Scientist: The target is a carrier domain-containing protein from Bacillota.

Target sequence: MREITEEIRQEITDMIFDYYAEECEVDRNEITMDTNPQEDLGSDSLMFVELIEMTAEKYDLDVKLQSIGKYMLKAPMDTMSDVVNMFCKVYQYGNDIVNQ

Starting minibinder sequence: SMEAELEALRKSPAAAIAKVRELVEKVERGELTPSEARFGYEFFKLIRSTPPLREPYRRFEKANPKSVEAWFRAIFAAN

A model of the two together, with the target as the first chain:
């Protein structure tokens, strides 16, 4: 289990916000922690999986999409805050996220 | 081989969407095999990395959200 620091949380937040701003073609400053990525930005399953792979590559994580998918079945993903929180857990727990 | 099938699908958006529909329908019938779920995972990665396939897939997902969700869950559970 890796320790999550404010610095790492901010790096993950920036990566996620920059990605959605670029892929959805909106100004980053129009995206807030309360923005709904699917309903407000038109995100889809392809963008979500790319974020997983970007996070795993950036931090050299050995995490399976299966583990993350199982976590998502029981966790809300309605806001950018939910997305950031989930990716922080991916960083912290890797495949053990299924137990969280 | 899986690689040859994936390469053929990479070249044809119509064939790729037909394959997604086939796999989704197999999930709905409870007939998706573990081998097909493994194929589905690699196929999803191909779709993501192949720009001509992205918009047709997004259009299919928008039209069939519950079916695509079920397929998405099936391929994750298998891998």
């Amino acid at each position: 289990m890796r320790e999550i620091t404010e610095e790492i949380r901010q790096e993950i937040t920036d990566m996620i916000f920059d990605y959605y701003a670029e892929e959805c073609e909106v100004d980053r400053n129009e995206i807030t922690m309360d923005t709904n990525p699917q309903e407000d930005l038109g995100s889809d399953s392809l963008m979500f999986v790319e974020l997983i792979e970007m996070t795993a590559e950036k931090y050299d994580l050995d995490v399976k999409l299966q583990s993350i998918g199982k976590y998502m079945l029981k966790a809300p993903m309605d806001t950018m805050s939910d997305v950031v929180n989930m990716f922080c857990k991916v960083y912290q727990y890797g495949n053990d996220i299924v137990n969280q | 081989s899986m690689e040859a099938e994936l390469e053929a699908l990479r070249k044809s958006p119509a064939a790729a969407i037909a394959k997604v529909r086939e796999l989704v329908e197999k999930v709905e019938r409870g007939e998706l095999t573990p081998s097909e779920a493994r194929f589905g995972y690699e196929f999803f990665k191909l779709i993501r990395s192949t720009p001509p396939l992205r918009e047709p897939y997004r259009r299919f997902e928008k039209a069939n959200p519950k079916s695509v969700e079920a397929w998405f869950r099936a391929i994750f559970a298998a891998n």

Colleague: Every structure and binding effect we discuss is a computational prediction, not a measurement.

Scientist: The binder's F76 rests against the target's V49 and L65. In what direction, if any, would F76R move binding?

Colleague: Downward, by prediction. The variant has no reliably modelled placement, but a charged side chain probably suits that hydrophobic patch poorly. The starting design remains our template.

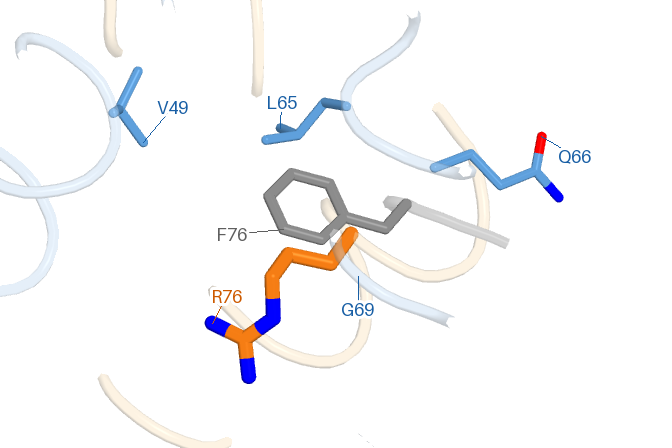
F76R near target V49, L65, Q66 and G69, with the old side chain gray, the new one orange and target residues blue. Only one of the repeated predictions is pictured each time, with dashes for its possible hydrogen bonds; the text counts only contacts that most of the models share.

Scientist: Binder R54 forms a salt bridge with target E23. Could R54K boost binding?

Colleague: No, predicted binding stays about level, so the template keeps arginine. Lysine loses the bridge and only grazes target L46, suggesting that the bridge adds little.

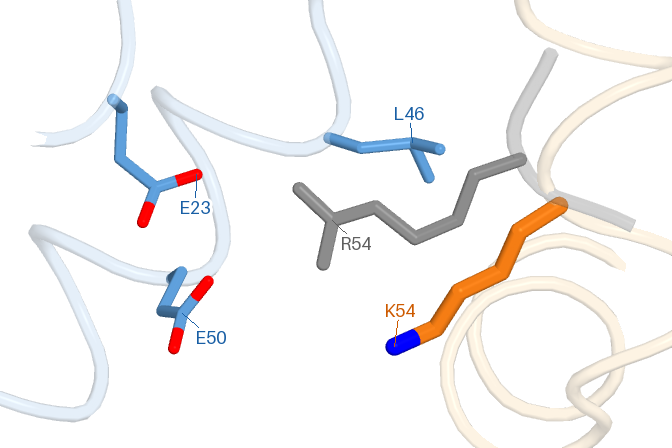
R54K beside target E23, L46 and E50.

Scientist: Binder E61 hydrogen-bonds to target S45. Assume E61K were introduced. Is binding predicted to drop?

Colleague: Yes, it's predicted to drop. The new contacts are uncertain, but lysine cannot accept a hydrogen bond as glutamate does, which may explain the loss.

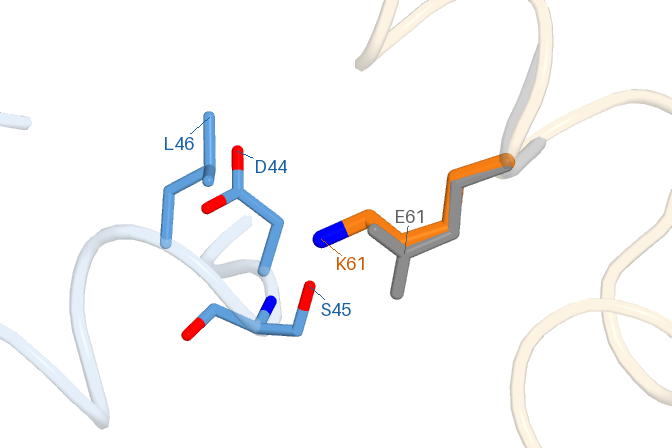
E61K laid onto the template's pose, with target D44, S45 and L46.

Scientist: Binder R48, in helix 3, touches target L46, V49 and E50 and forms a salt bridge with E53. Is R48A a gain-of-affinity substitution?

Colleague: Yes, predicted affinity improves greatly, and this variant becomes the template. Alanine touches only V49. Elsewhere, binder Y41 shifts from target L65 to Q66, binder F44 reaches L65, and binder R73 hydrogen-bonds to the target's L73 backbone. Binder Y57 loses its hydrogen bond to target S45, and binder F72 leaves V49. Removing the bulky arginine may let the helices settle better against the target.

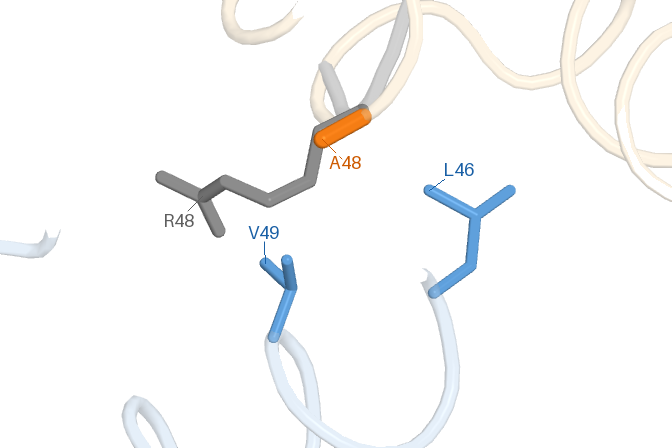
R48A near target L46 and V49, with the old binder laid onto the new pose.

Scientist: Binder R58, in helix 4, lies against target D44 and L46, with a salt bridge to D44. Which way, if any, would R58L move binding?

Colleague: Sharply downward in the prediction. Leucine still touches both residues, and binder Y57 regains its bond to target S45, but the salt bridge is gone. The aspartate probably needs a positive partner more than a nonpolar neighbour.

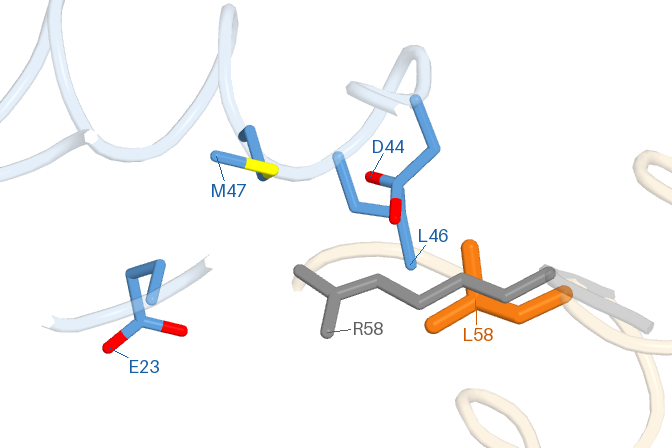
R58L among target E23, D44, L46 and M47.

Scientist: Next door, binder Y57 leans on target L46. Could Y57E strengthen binding?

Colleague: No, it's expected to weaken binding severely. No dependable bound arrangement emerges, though replacing an aromatic ring with a carboxylate plausibly deprives L46 of hydrophobic cover.

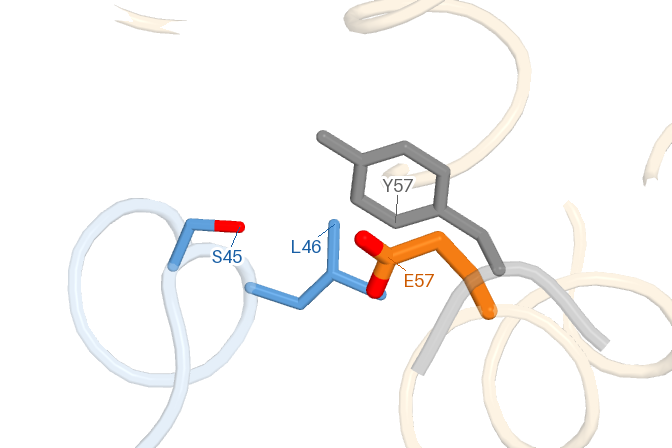
Y57E beside target S45 and L46.

Scientist: The template's A48 touches target V49. Suppose A48G were introduced. Is binding predicted to drop?

Colleague: Yes, steeply. Glycine loses V49 and only brushes target L46, although binder Y57 again bonds to target S45. Alanine's methyl group probably fills a space too tight for arginine, and glycine may also destabilize the helix.

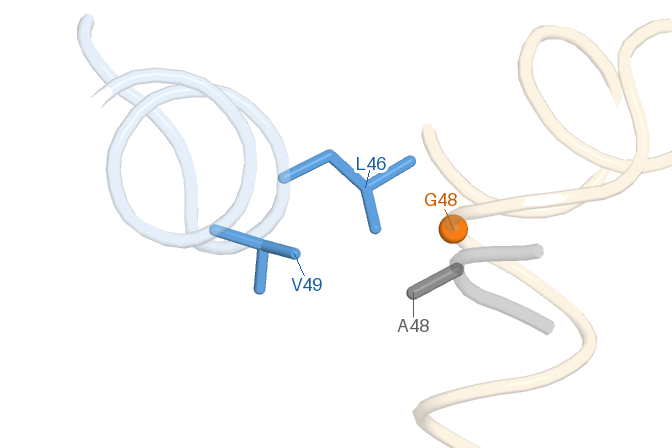
A48G near target L46 and V49.

Scientist: Binder R73, in helix 5, contacts target L73 and hydrogen-bonds to its backbone. Does R73F gain affinity?

Colleague: No, it greatly reduces predicted affinity. Phenylalanine keeps the contact, but its ring cannot donate that hydrogen bond, so packing alone seems insufficient here.

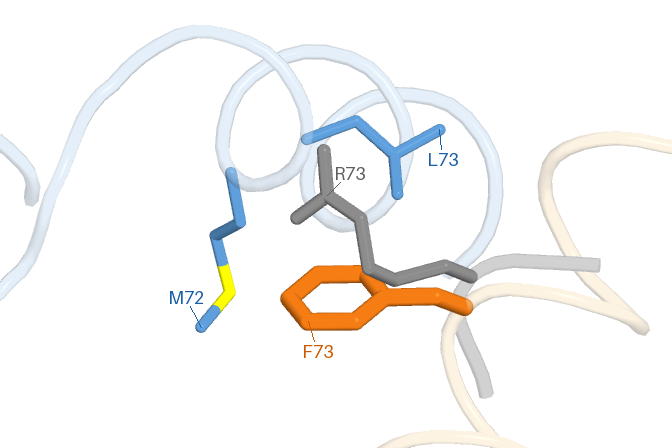
R73F beside target M72 and L73.

Scientist: The binder's last residue, N79, makes a backbone hydrogen bond to target Q66. In what direction, if any, would N79Y move binding?

Colleague: Downward, as modelled. Tyrosine lies against Q66, and the backbone bond switches to target K70. These contacts don't clearly explain the decline.

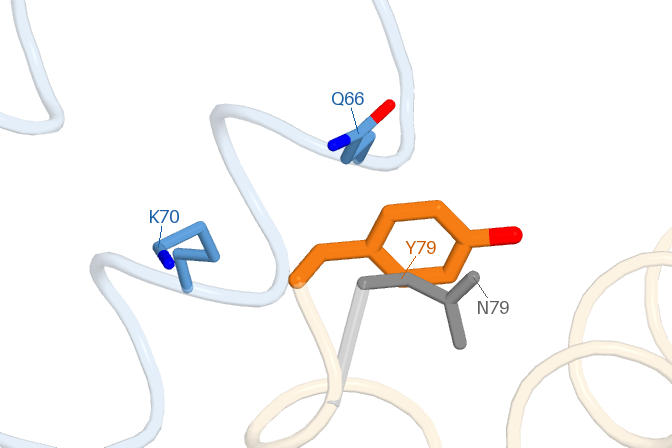
N79Y with target Q66 and K70.

Scientist: In the current template, F76 sits against target L65, Q66, G69 and L73. Could F76Q boost binding?

Colleague: No, predicted binding falls a long way. Glutamine retains only G69 and L73. Binder Y41 picks up L65, while binder F72 loses target S45. A smaller, polar side chain probably cannot replace the ring's broad hydrophobic surface.

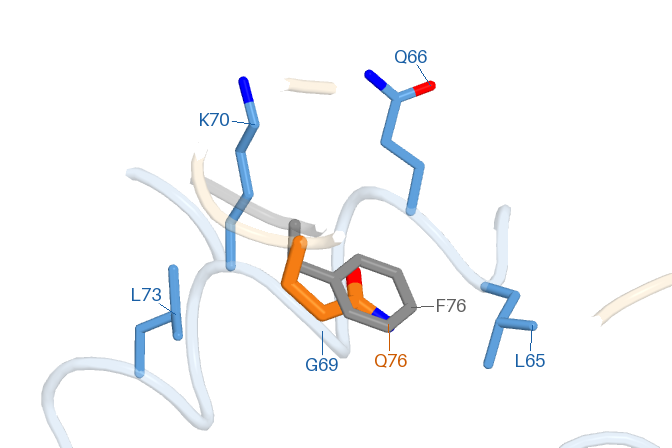
F76Q among target L65, Q66, G69, K70 and L73.

Scientist: Binder P34, in helix 3, has no consistent contact with the target. With P34E, is binding predicted to drop?

Colleague: No, it's predicted to stay about level, and the template keeps proline. Glutamate makes no lasting contact either, which probably explains the indifference.

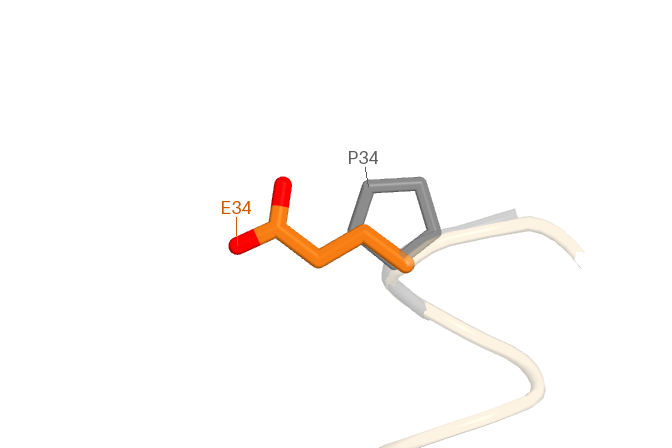
P34E, with no target residue close enough to be drawn.

Scientist: The template's E61 presses against target D44, despite their like charges, and hydrogen-bonds to both the side chain and backbone of target S45. Is E61D a gain-of-affinity substitution?

Colleague: No, computed affinity is much lower. Aspartate stays beside D44 and keeps the backbone bond, but loses the bond to the S45 side chain. Binder Y57 bonds to S45, apparently without compensating. One carbon shorter, aspartate seems to bear the repulsion without the reach to make both bonds.

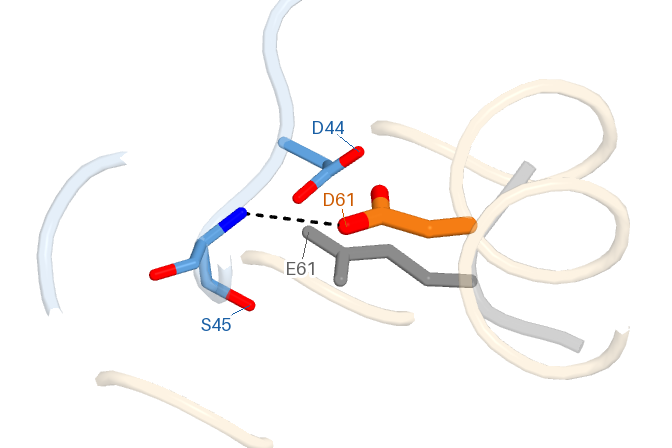
E61D beside target D44 and S45.

Scientist: Back to binder R58, which touches target L46 and pairs with target D44. Where would R58Q take binding?

Colleague: Downward, according to the prediction. Glutamine touches both but forms no salt bridge. It costs less than leucine, perhaps because a polar amide is a more tolerable neighbour for aspartate. Both results suggest that the positive charge matters.

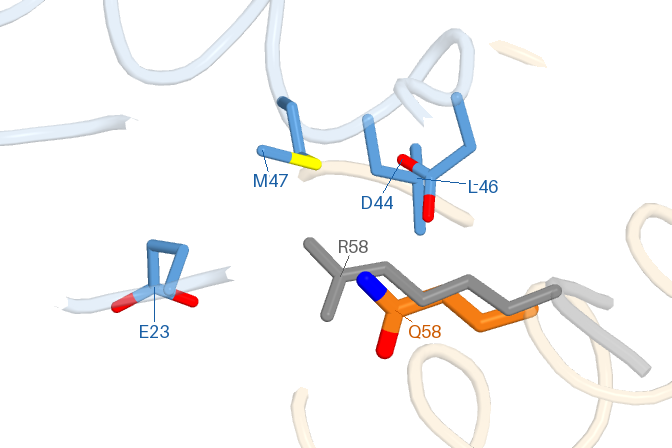
R58Q among target E23, D44, L46 and M47.

Scientist: Binder F76 spans target L65, Q66, G69 and L73. Could F76I improve binding?

Colleague: No, it's expected to reduce binding, though less than glutamine does. Isoleucine touches target G69, K70 and L73 but misses L65 and Q66, and binder F72 loses target S45. Hydrophobicity appears to help, but so does the ring's reach.

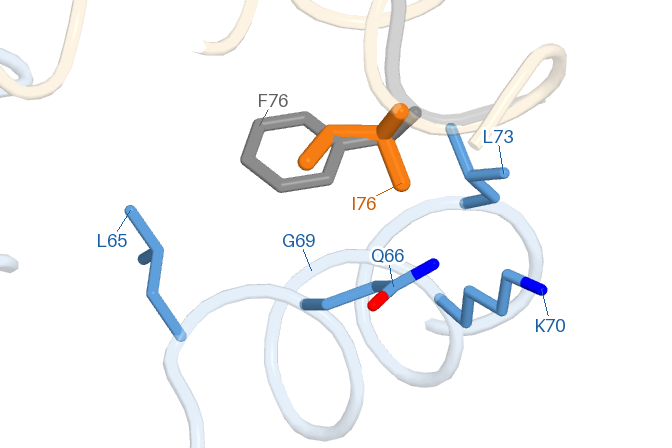
F76I among target L65, Q66, G69, K70 and L73.

Scientist: In the template carrying A48, binder R54 rests on target L46. Assume R54K were introduced here. Is binding predicted to drop?

Colleague: No, it's predicted to rise, and this variant becomes the template. Lysine also rests on L46, so the contacts don't explain the gain. The same substitution is neutral in the starting design, possibly because arginine there has a salt bridge with target E23 to lose.

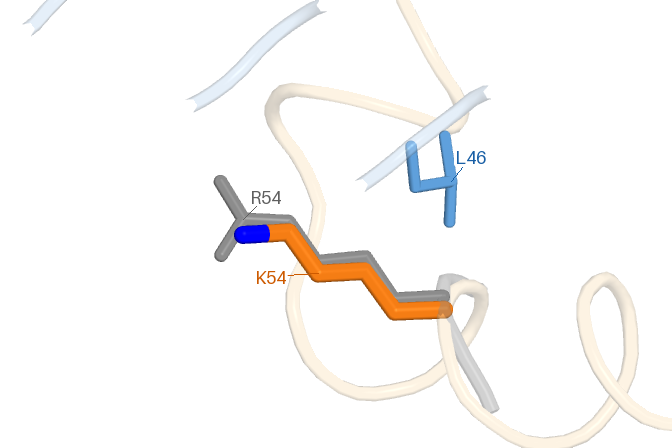
R54K beside target L46.

Scientist: Binder F72, in helix 5, contacts target S45. Is F72L a gain-of-affinity substitution?

Colleague: Yes, predicted affinity improves, and the template takes the leucine. It only skims S45, while binder Y57 regains its hydrogen bond to that serine. A smaller side chain may ease crowding there. The Y57 bond also appears in poorer variants, so it is unlikely to be the whole explanation.

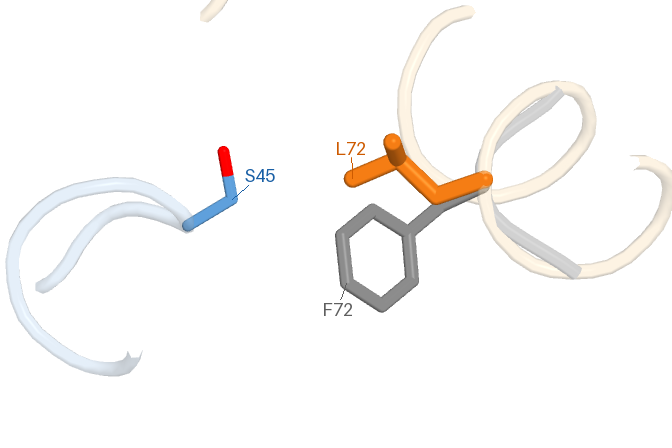
F72L beside target S45.

Scientist: Which design comes out best overall?

Colleague: The one carrying R48A+R54K+F72L. It is predicted to bind far better than the starting design, and its interface is modelled with confidence.

Final sequence: SMEAELEALRKSPAAAIAKVRELVEKVERGELTPSEARFGYEFFKLIASTPPLKEPYRRFEKANPKSVEAWLRAIFAAN

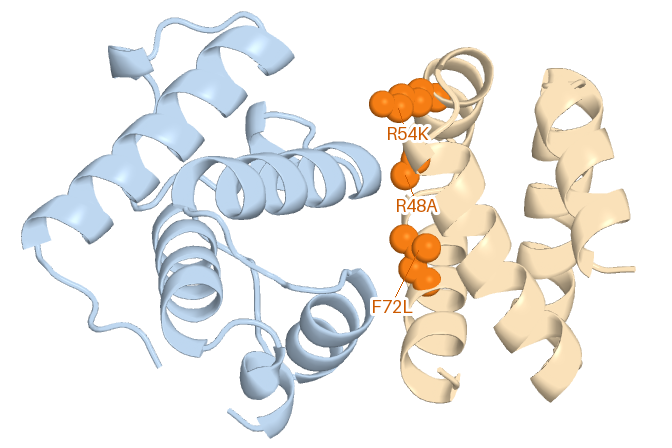
The whole final complex, with the target pale blue, the binder pale orange and the side chains of R48A+R54K+F72L as orange spheres.

Scientist: So what does this target want from a binder?

Colleague: The predictions favor hydrophobic cover bordered by precisely placed polar groups. Binder F44, I47 and Y57 gather around target L46, with F44 extending to V49 and L65, while binder F76 covers the patch from target L65 to L73. Phenylalanine at 76 outperforms arginine, glutamine and isoleucine, and tyrosine at 57 far outperforms glutamate.

On the polar side, they favor binder R58 for the salt bridge with target D44, binder E61 for both hydrogen bonds to target S45, and binder R73 for the target's L73 backbone. Binder K62 also pairs with D44, and binder Y41 engages target Q66, though no variant tests those two, F44 or I47.

Elsewhere on the binder, they favor alanine at 48, small but still able to touch target V49. With that in place, they prefer lysine at 54, leucine at 72 and asparagine over tyrosine at 79. They argue against arginine or glycine at 48, neutral replacements for the arginines at 58 and 73, a shorter or positive side chain at 61, and charged replacements for the rings at 57 and 76.